Engineer: What is the target, and where does the binder sit?

Analyst: It is the bacterial UPF0225 protein A3738_04075, and the nanobody covers a patch of helices and adjoining loops. All structures and outcomes here are model predictions, untested by experiment.

Engineer: The target sequence is: MNPSCPCGSDCSYEQCCGAIHSGRREAQTAEQLMRSRYSAFVKNDLDYLVHSWHPSHRPNDLKLEETNWIGLKIIETRLGQKDDEEGWVHFVARYKVNGKAEKIVENSHFSRIDGRWVYVEAQSND

The starting nanobody, numbered sequentially, is: EVQLVESGGGLVQAGGSLRLSCVASGIISSNSAMAWYRQPPGNERDWVATIQGDDTEYADSVKGRFTVSRDNAKNTLYLQMNSLEPEDTATYYCWDRYNNIWGQGTLVTVSS

This is the structural model for those sequences.
Amino acid sequence: MNPSCPCGSDCSYEQCCGAIHSGRREAQTAEQLMRSRYSAFVKNDLDYLVHSWHPSHRPNDLKLEETNWIGLKIIETRLGQKDDEEGWVHFVARYKVNGKAEKIVENSHFSRIDGRWVYVEAQSND
Amino acid sequence: EVQLVESGGGLVQAGGSLRLSCVASGIISSNSAMAWYRQPPGNERDWVATIQGDDTEYADSVKGRFTVSRDNAKNTLYLQMNSLEPEDTATYYCWDRYNNIWGQGTLVTVSS
Repeated sequence: MNPSCPCGSDCSYEQCCGAIHSGRREAQTAEQLMRSRYSAFVKNDLDYLVHSWHPSHRPNDLKLEETNWIGLKIIETRLGQKDDEEGWVHFVARYKVNGKAEKIVENSHFSRIDGRWVYVEAQSND
Repeated sequence: EVQLVESGGGLVQAGGSLRLSCVASGIISSNSAMAWYRQPPGNERDWVATIQGDDTEYADSVKGRFTVSRDNAKNTLYLQMNSLEPEDTATYYCWDRYNNIWGQGTLVTVSS
């Protein structure tokens, strides 16, 4: 049985973010890239996070802590479609710490490098 | 700084076998996903198989016939191809996801 994708889409991991992680398919939109990165956090796939991060903005010593992720909600997107060169994805990612729900709210910037979507950085709060 | 070099291609009769190698000349992570792709003449490059750690995944067209494996001590990715068919004719490329680099390819021709 194929498990549901952690990103909250109505497809299996294998047919959704897993296909992007394996290289079978490319993310076509900034939202798809964001979902694939969330799933990589769930799967503790550090190499994918490095691969999908803009090289000029990527930390040199990225580390992943095991985190009990419980959900992702996309609030809105700005640009980031198949024909765009940049996009922004506003999301809420929820996780548990000591049985208590916590959340990250971020408006993330994405851009294309050589035709592929990558994460750039979180936008500043203004 | 990381380079990938494929080898092991050649001409083989249908039903035959070949083993492709991809040697990395640089540091790659043992946890990095690596994959094989192939480009049939006049066609787009198609995904064939991916290995990451102990996990493998195959395109439906090659399941049961091809096996991807990896020898970290030799910094080498392998593709064992059995029961070859003419439609397996292609240039085969190795890909390292972490560095997003490709090899130059090795040609496999399967004659009927």

How do they meet?

Analyst: The nanobody's framework and CDR2 meet target Ser22, Gly23 and Arg24. CDR2 also reaches target Asp45, while CDR3 lies against target Asp47, Tyr48, Val50 and His51.

Engineer: The first round changes the binder's CDR2, Thr50 to His and Gln52 to His. What happens?

Analyst: Thr50 packs against target Ser22 and hydrogen-bonds to its backbone; Gln52 hydrogen-bonds to target Asp45. The variant underperforms badly in silico. His50 keeps the packing and His52 only grazes Asp45, so the rigid rings probably cannot reproduce the polar contacts.

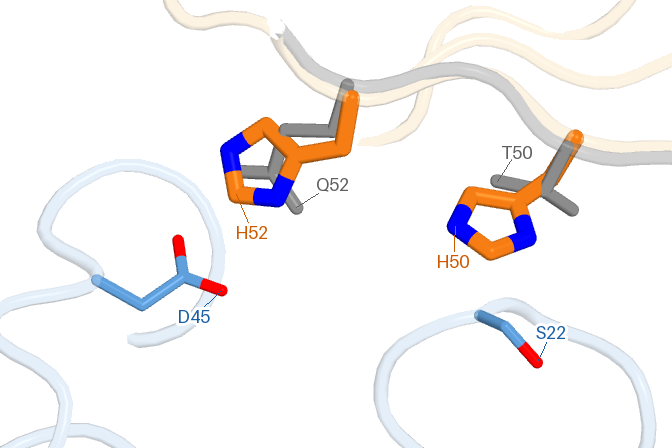
Thr50 to His and Gln52 to His near Ser22 and Asp45, with old side chains gray, new ones orange and target residues blue. Each close-up shows one of several predicted models, with close polar atoms joined by dashes; the text counts only contacts that most of the models share.

Engineer: What about Arg97 to Thr with Tyr98 to Asn, in CDR3?

Analyst: Arg97 forms a salt bridge with target Asp45, hydrogen-bonds to the target's His21 backbone and His51, and packs against its Tyr48 and His51. Tyr98 rests on target Asp47 and Val50. This is a far poorer predicted binder, with no reliable placement. Losing arginine's charge and reach may be responsible, though both positions change.

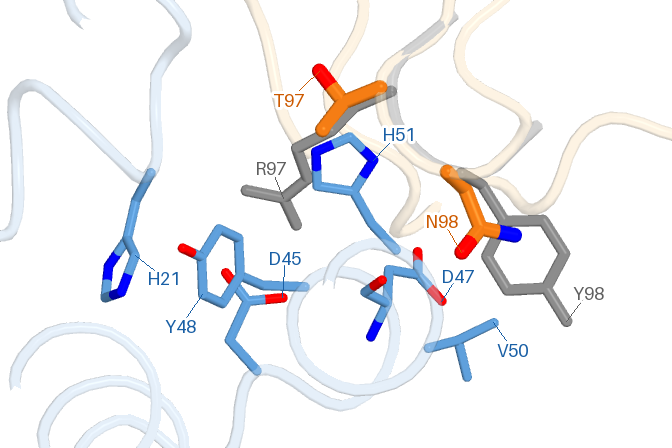
Arg97 to Thr and Tyr98 to Asn, overlaid on the earlier pose near target Asp45 and Val50.

Engineer: And Arg97 to Val alone?

Analyst: That removes the same arginine contacts, and the design underperforms heavily in silico. Its position becomes uncertain, so replacing Arg97 alone is enough. Short, neutral valine presumably cannot span target His21, Asp45 and Tyr48.

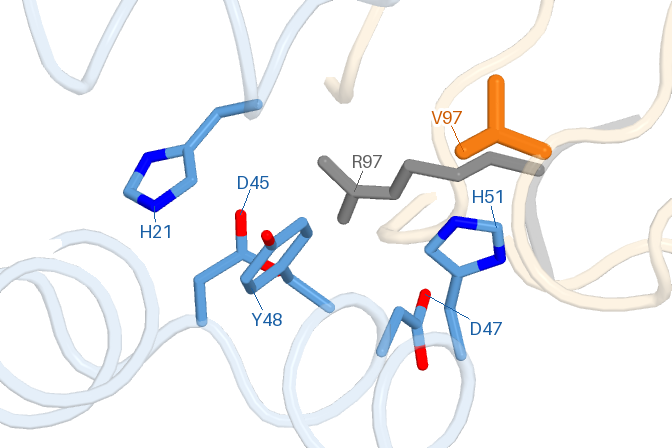
Arg97 to Val, overlaid on the earlier pose near target His21, Asp45 and Tyr48.

Engineer: Asn31 to Gln in CDR1, with Arg97 to Pro?

Analyst: Asn31 only brushes target Asp47, while Arg97 pairs with target Asp45. The result is a much poorer predicted binder, without a trustworthy pose. Proline lacks the charge and may also distort the loop.

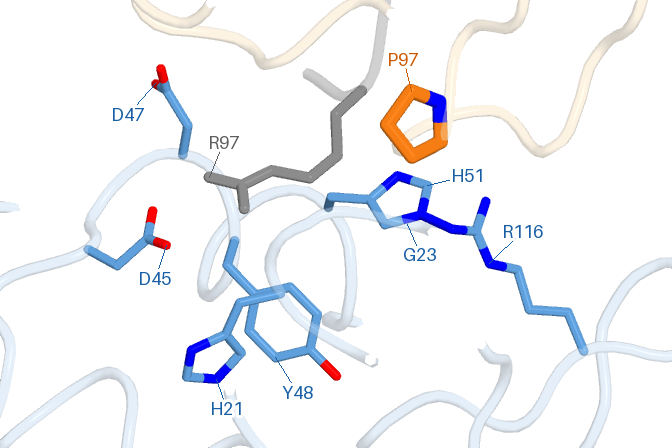
Arg97 to Pro near target Asp45, Tyr48 and His51.

Engineer: Asn31 to Asp with Arg97 to Leu?

Analyst: The same contacts are at stake. In silico it underperforms severely, and no clear pose emerges. Leucine offers packing but no salt bridge, and Asp31 may repel target Asp47.

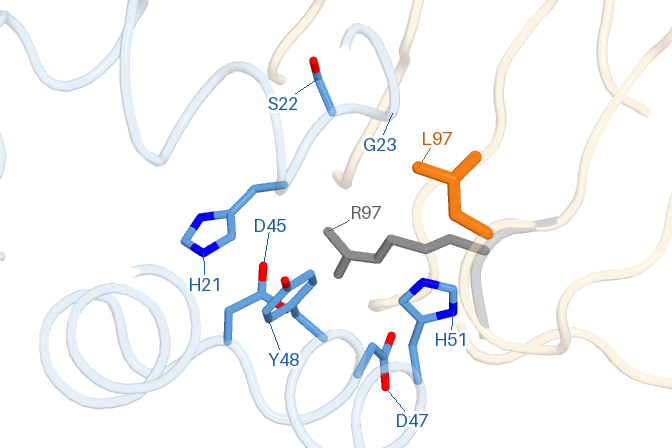
Arg97 to Leu, overlaid on the earlier pose near target Asp45 and Tyr48.

Engineer: Ser32 to Ala and Met34 to Leu, both in CDR1?

Analyst: Ser32 hydrogen-bonds through its backbone to target Asp47; Met34 has no lasting target contact. The pair outperforms the start in silico and becomes the working design. Ala32 only skims Asp47 and Leu34 stays off the target, but binder Trp47, Trp95 and Arg97 gain packing on target Gly23, His51 and Asp47, respectively. The loop may settle differently, though neither substitution can be credited alone.

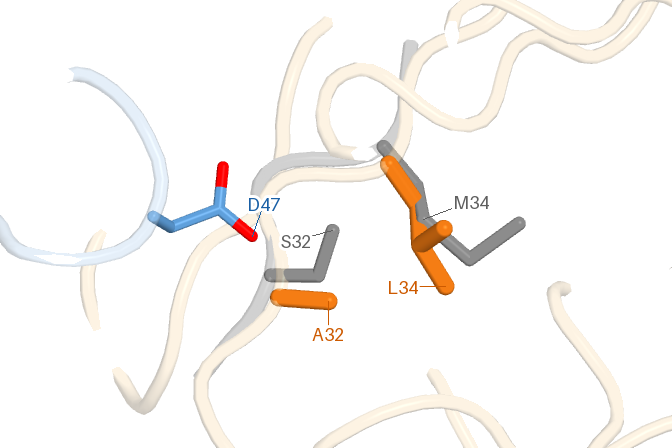
Ser32 to Ala and Met34 to Leu, with target Asp47.

Engineer: Glu57 to Tyr, in CDR2?

Analyst: In the working design, Glu57 hydrogen-bonds to target Ser22. Tyrosine makes a poorer predicted binder. It merely packs against Ser22, and binder Trp95 loses its packing on target Gly23. A carboxylate probably suits this polar edge near target Arg24 better.

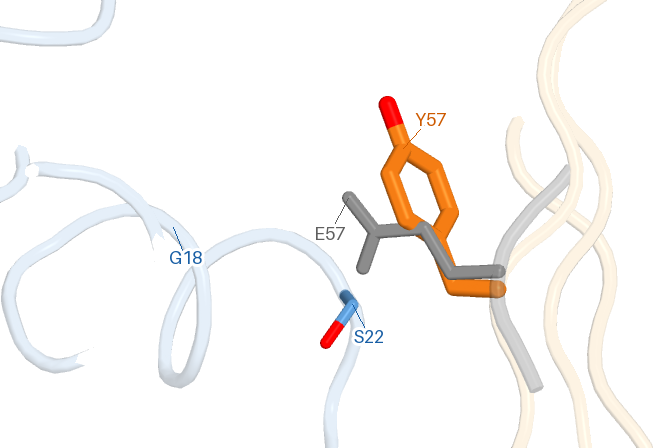
Glu57 to Tyr near target Gly18 and Ser22.

Engineer: Ala32 to Gly with Tyr98 to Phe?

Analyst: Ala32 lightly touches target Asp47, and Tyr98 lies against target Asp47 and Val50. This combination underperforms in silico. The contacts persist and so do not explain it; glycine might loosen CDR1.

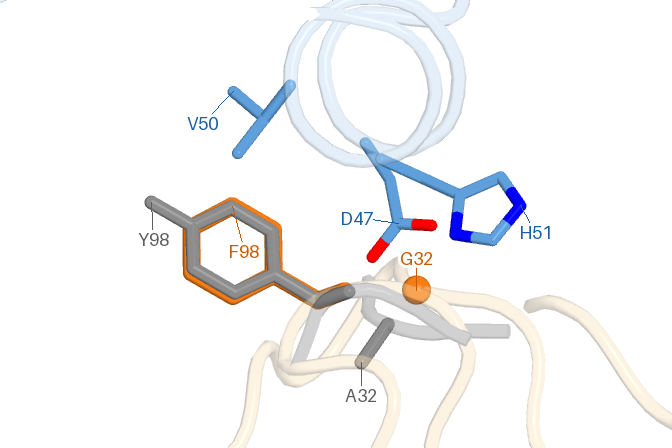
Ala32 to Gly and Tyr98 to Phe near target Asp47, Val50 and His51.

Engineer: Thr50 to Asn with Asn100 to Thr?

Analyst: Thr50 holds target Ser22, and CDR3's Asn100 grazes target His51 and Arg116. The variant is a far poorer predicted binder, with no dependable pose. Asparagine may be too polar for position 50, but either substitution could be responsible.

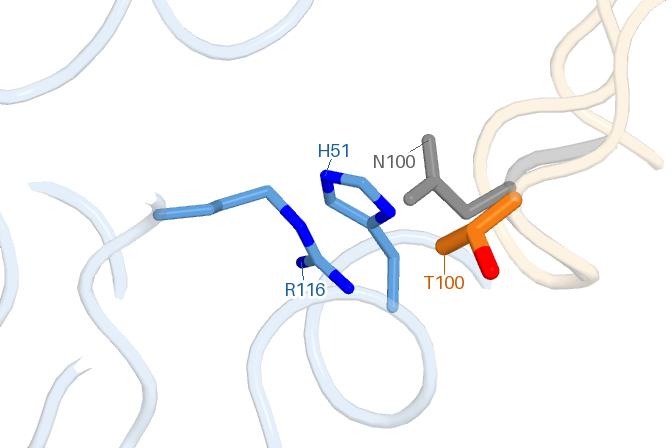
Asn100 to Thr, overlaid on the earlier pose near target His51 and Arg116.

Engineer: Gln52 to Glu with Tyr98 to Arg?

Analyst: Gln52 hydrogen-bonds to target Asp45, while Tyr98 covers target Asp47 and Val50. The design underperforms by a wide margin in silico and cannot be placed reliably. Glutamate would likely repel Asp45, and arginine may fit poorly against nonpolar Val50.

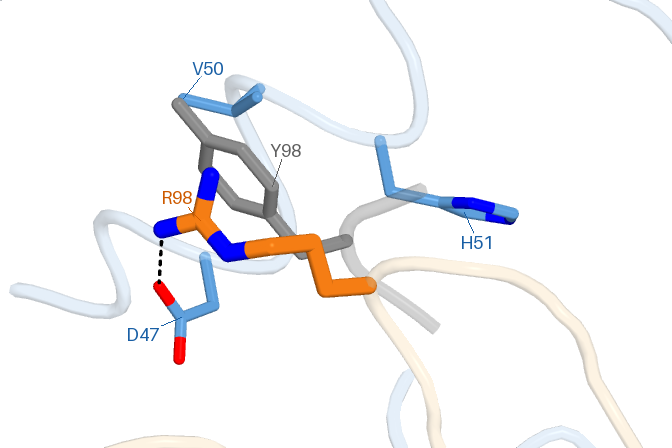
Tyr98 to Arg near target Asp47, Val50 and His51.

Engineer: Tyr98 to Ala by itself?

Analyst: That removes the ring lying on target Asp47 and Val50. It gives a better predicted binder, and is carried forward. Alanine still packs against both, suggesting that a methyl group suffices and lets CDR3 fit more easily.

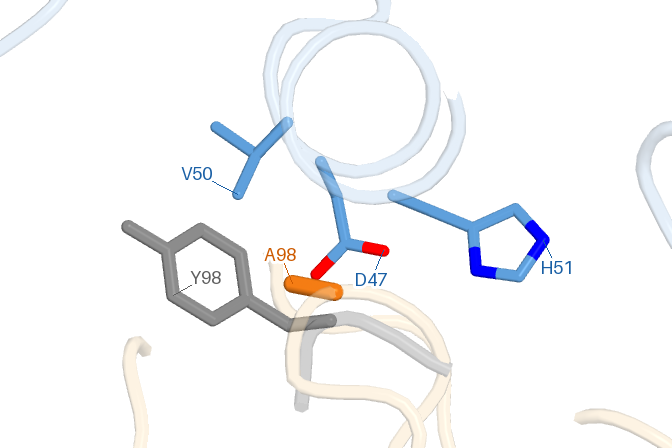
Tyr98 to Ala near target Asp47, Val50 and His51.

Engineer: Thr50 to Ile with Asn99 to Gly?

Analyst: Thr50 has its packing and hydrogen bond at target Ser22; CDR3's Asn99 makes no consistent contact. The pair outperforms in silico, and both join the working design. Ile50 keeps the packing without the hydrogen bond, which is evidently dispensable here. Gly99 stays off the target. Nonpolar bulk or an easier CDR3 turn could explain the gain.

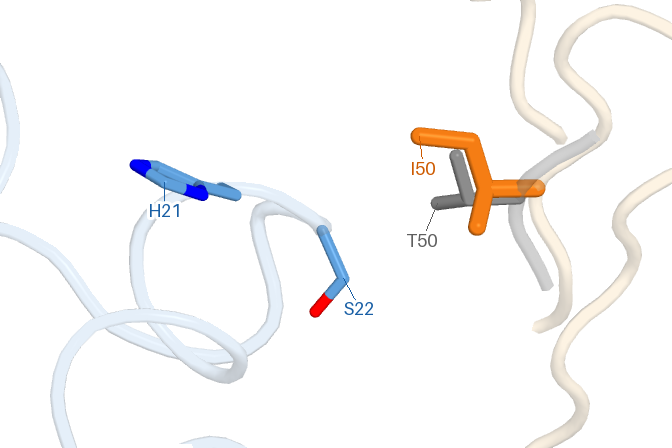
Thr50 to Ile near target His21 and Ser22.

Engineer: What if Ala98 goes back to Tyr?

Analyst: Ala98 now packs against target Val50. The reversal is a much poorer predicted binder, with no credible pose. Earlier designs accommodate tyrosine, so Ile50 or Gly99 may have left less room for it.

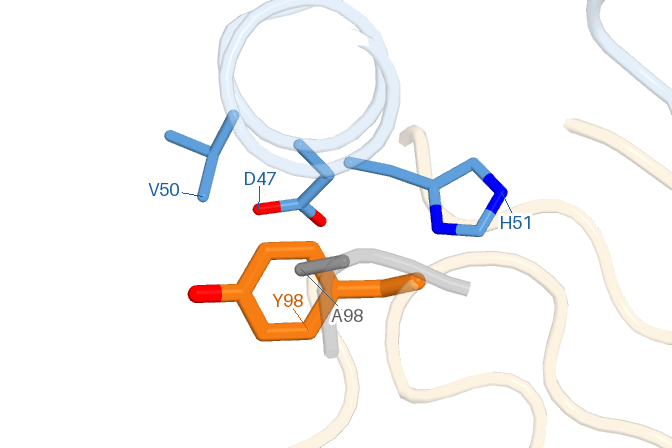
Ala98 to Tyr near target Asp47, Val50 and His51.

Engineer: Asn31 to Ser with Ile50 to Leu?

Analyst: Asn31 brushes target Asp47, and Ile50 rests on target Ser22. In silico the variant performs about equally, so the working design stays. Both contacts survive, suggesting that either aliphatic side chain can serve at position 50.

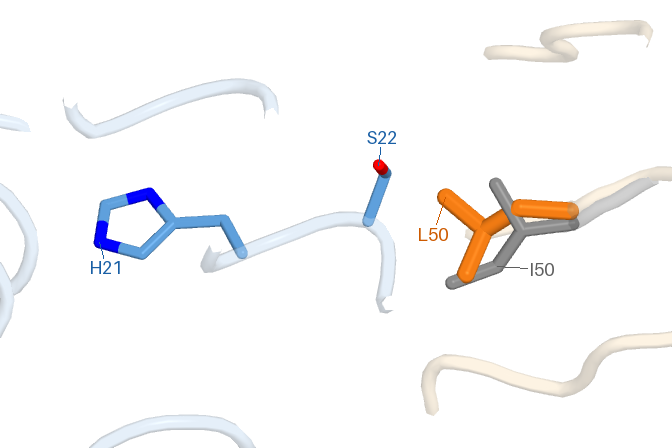
Ile50 to Leu near target His21 and Ser22.

Engineer: Ile50 to Thr with Ala98 to Thr?

Analyst: These residues pack against target Ser22 and Val50, respectively. The variant underperforms in silico. Thr50 regains its hydrogen bond, and Thr98 adds one to target Asp47 while packing on Asp47 and Val50. However, binder Trp47 loses its hydrogen bond to the target's Ser22 backbone, and Arg97 its packing on Asp47. The new bonds seem to come at their neighbours' expense.

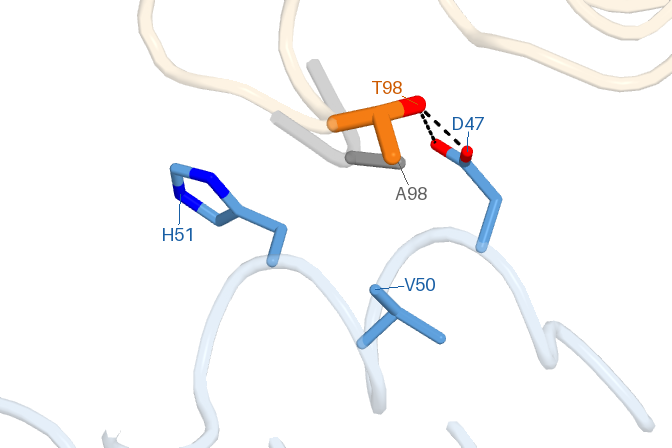
Ala98 to Thr near target Asp47, Val50 and His51.

Engineer: Ala33 to Lys in CDR1, with Arg97 to Tyr?

Analyst: Ala33's backbone hydrogen-bonds to target Asp47, and Arg97 now forms salt bridges with target Asp45 and Asp47. This is a far poorer predicted binder, lacking a settled pose. Tyrosine cannot supply the charge, and lysine nearby apparently does not compensate.

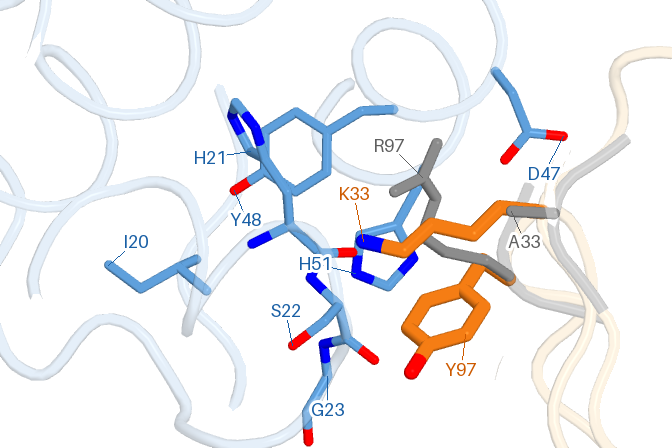
Arg97 to Tyr and Ala33 to Lys, overlaid on the earlier pose near target Asp47, Tyr48 and His51.

Engineer: Which design is best overall?

Analyst: The one carrying Ala32, Leu34, Ile50, Ala98 and Gly99. It far outperforms the start in silico, with a confidently modelled interface: EVQLVESGGGLVQAGGSLRLSCVASGIISSNAALAWYRQPPGNERDWVAIIQGDDTEYADSVKGRFTVSRDNAKNTLYLQMNSLEPEDTATYYCWDRAGNIWGQGTLVTVSS

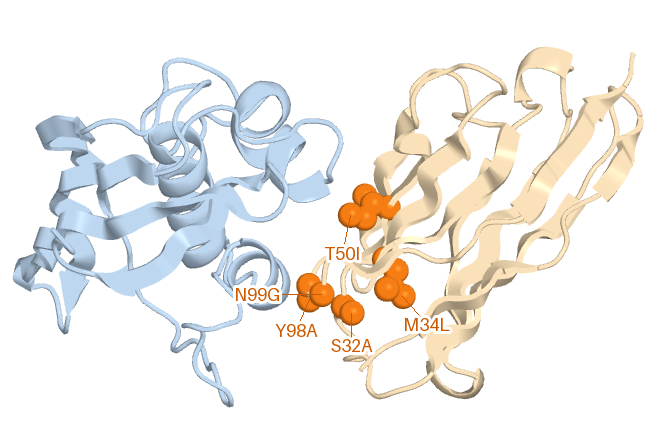
The final complex, with the target pale blue, the binder pale orange and changed side chains as orange spheres.

Engineer: What does this target want from a binder?

Analyst: The predictions favor Arg97 above all, pairing with target Asp45 and Asp47 while lying along its Tyr48 and His51. They favor small Ala98 against target Val50, aliphatic Ile or Leu at position 50 against target Ser22, neutral Gln52 at target Asp45, and Glu57 near target Arg24. Binder Tyr37 and Trp47, never varied, support the target's Ser22 to Arg24 stretch, and Ala33's backbone holds target Asp47. They disfavor neutral replacements for Arg97, bulk at position 98, tyrosine at position 57 and, less certainly, a negative charge facing target Asp45.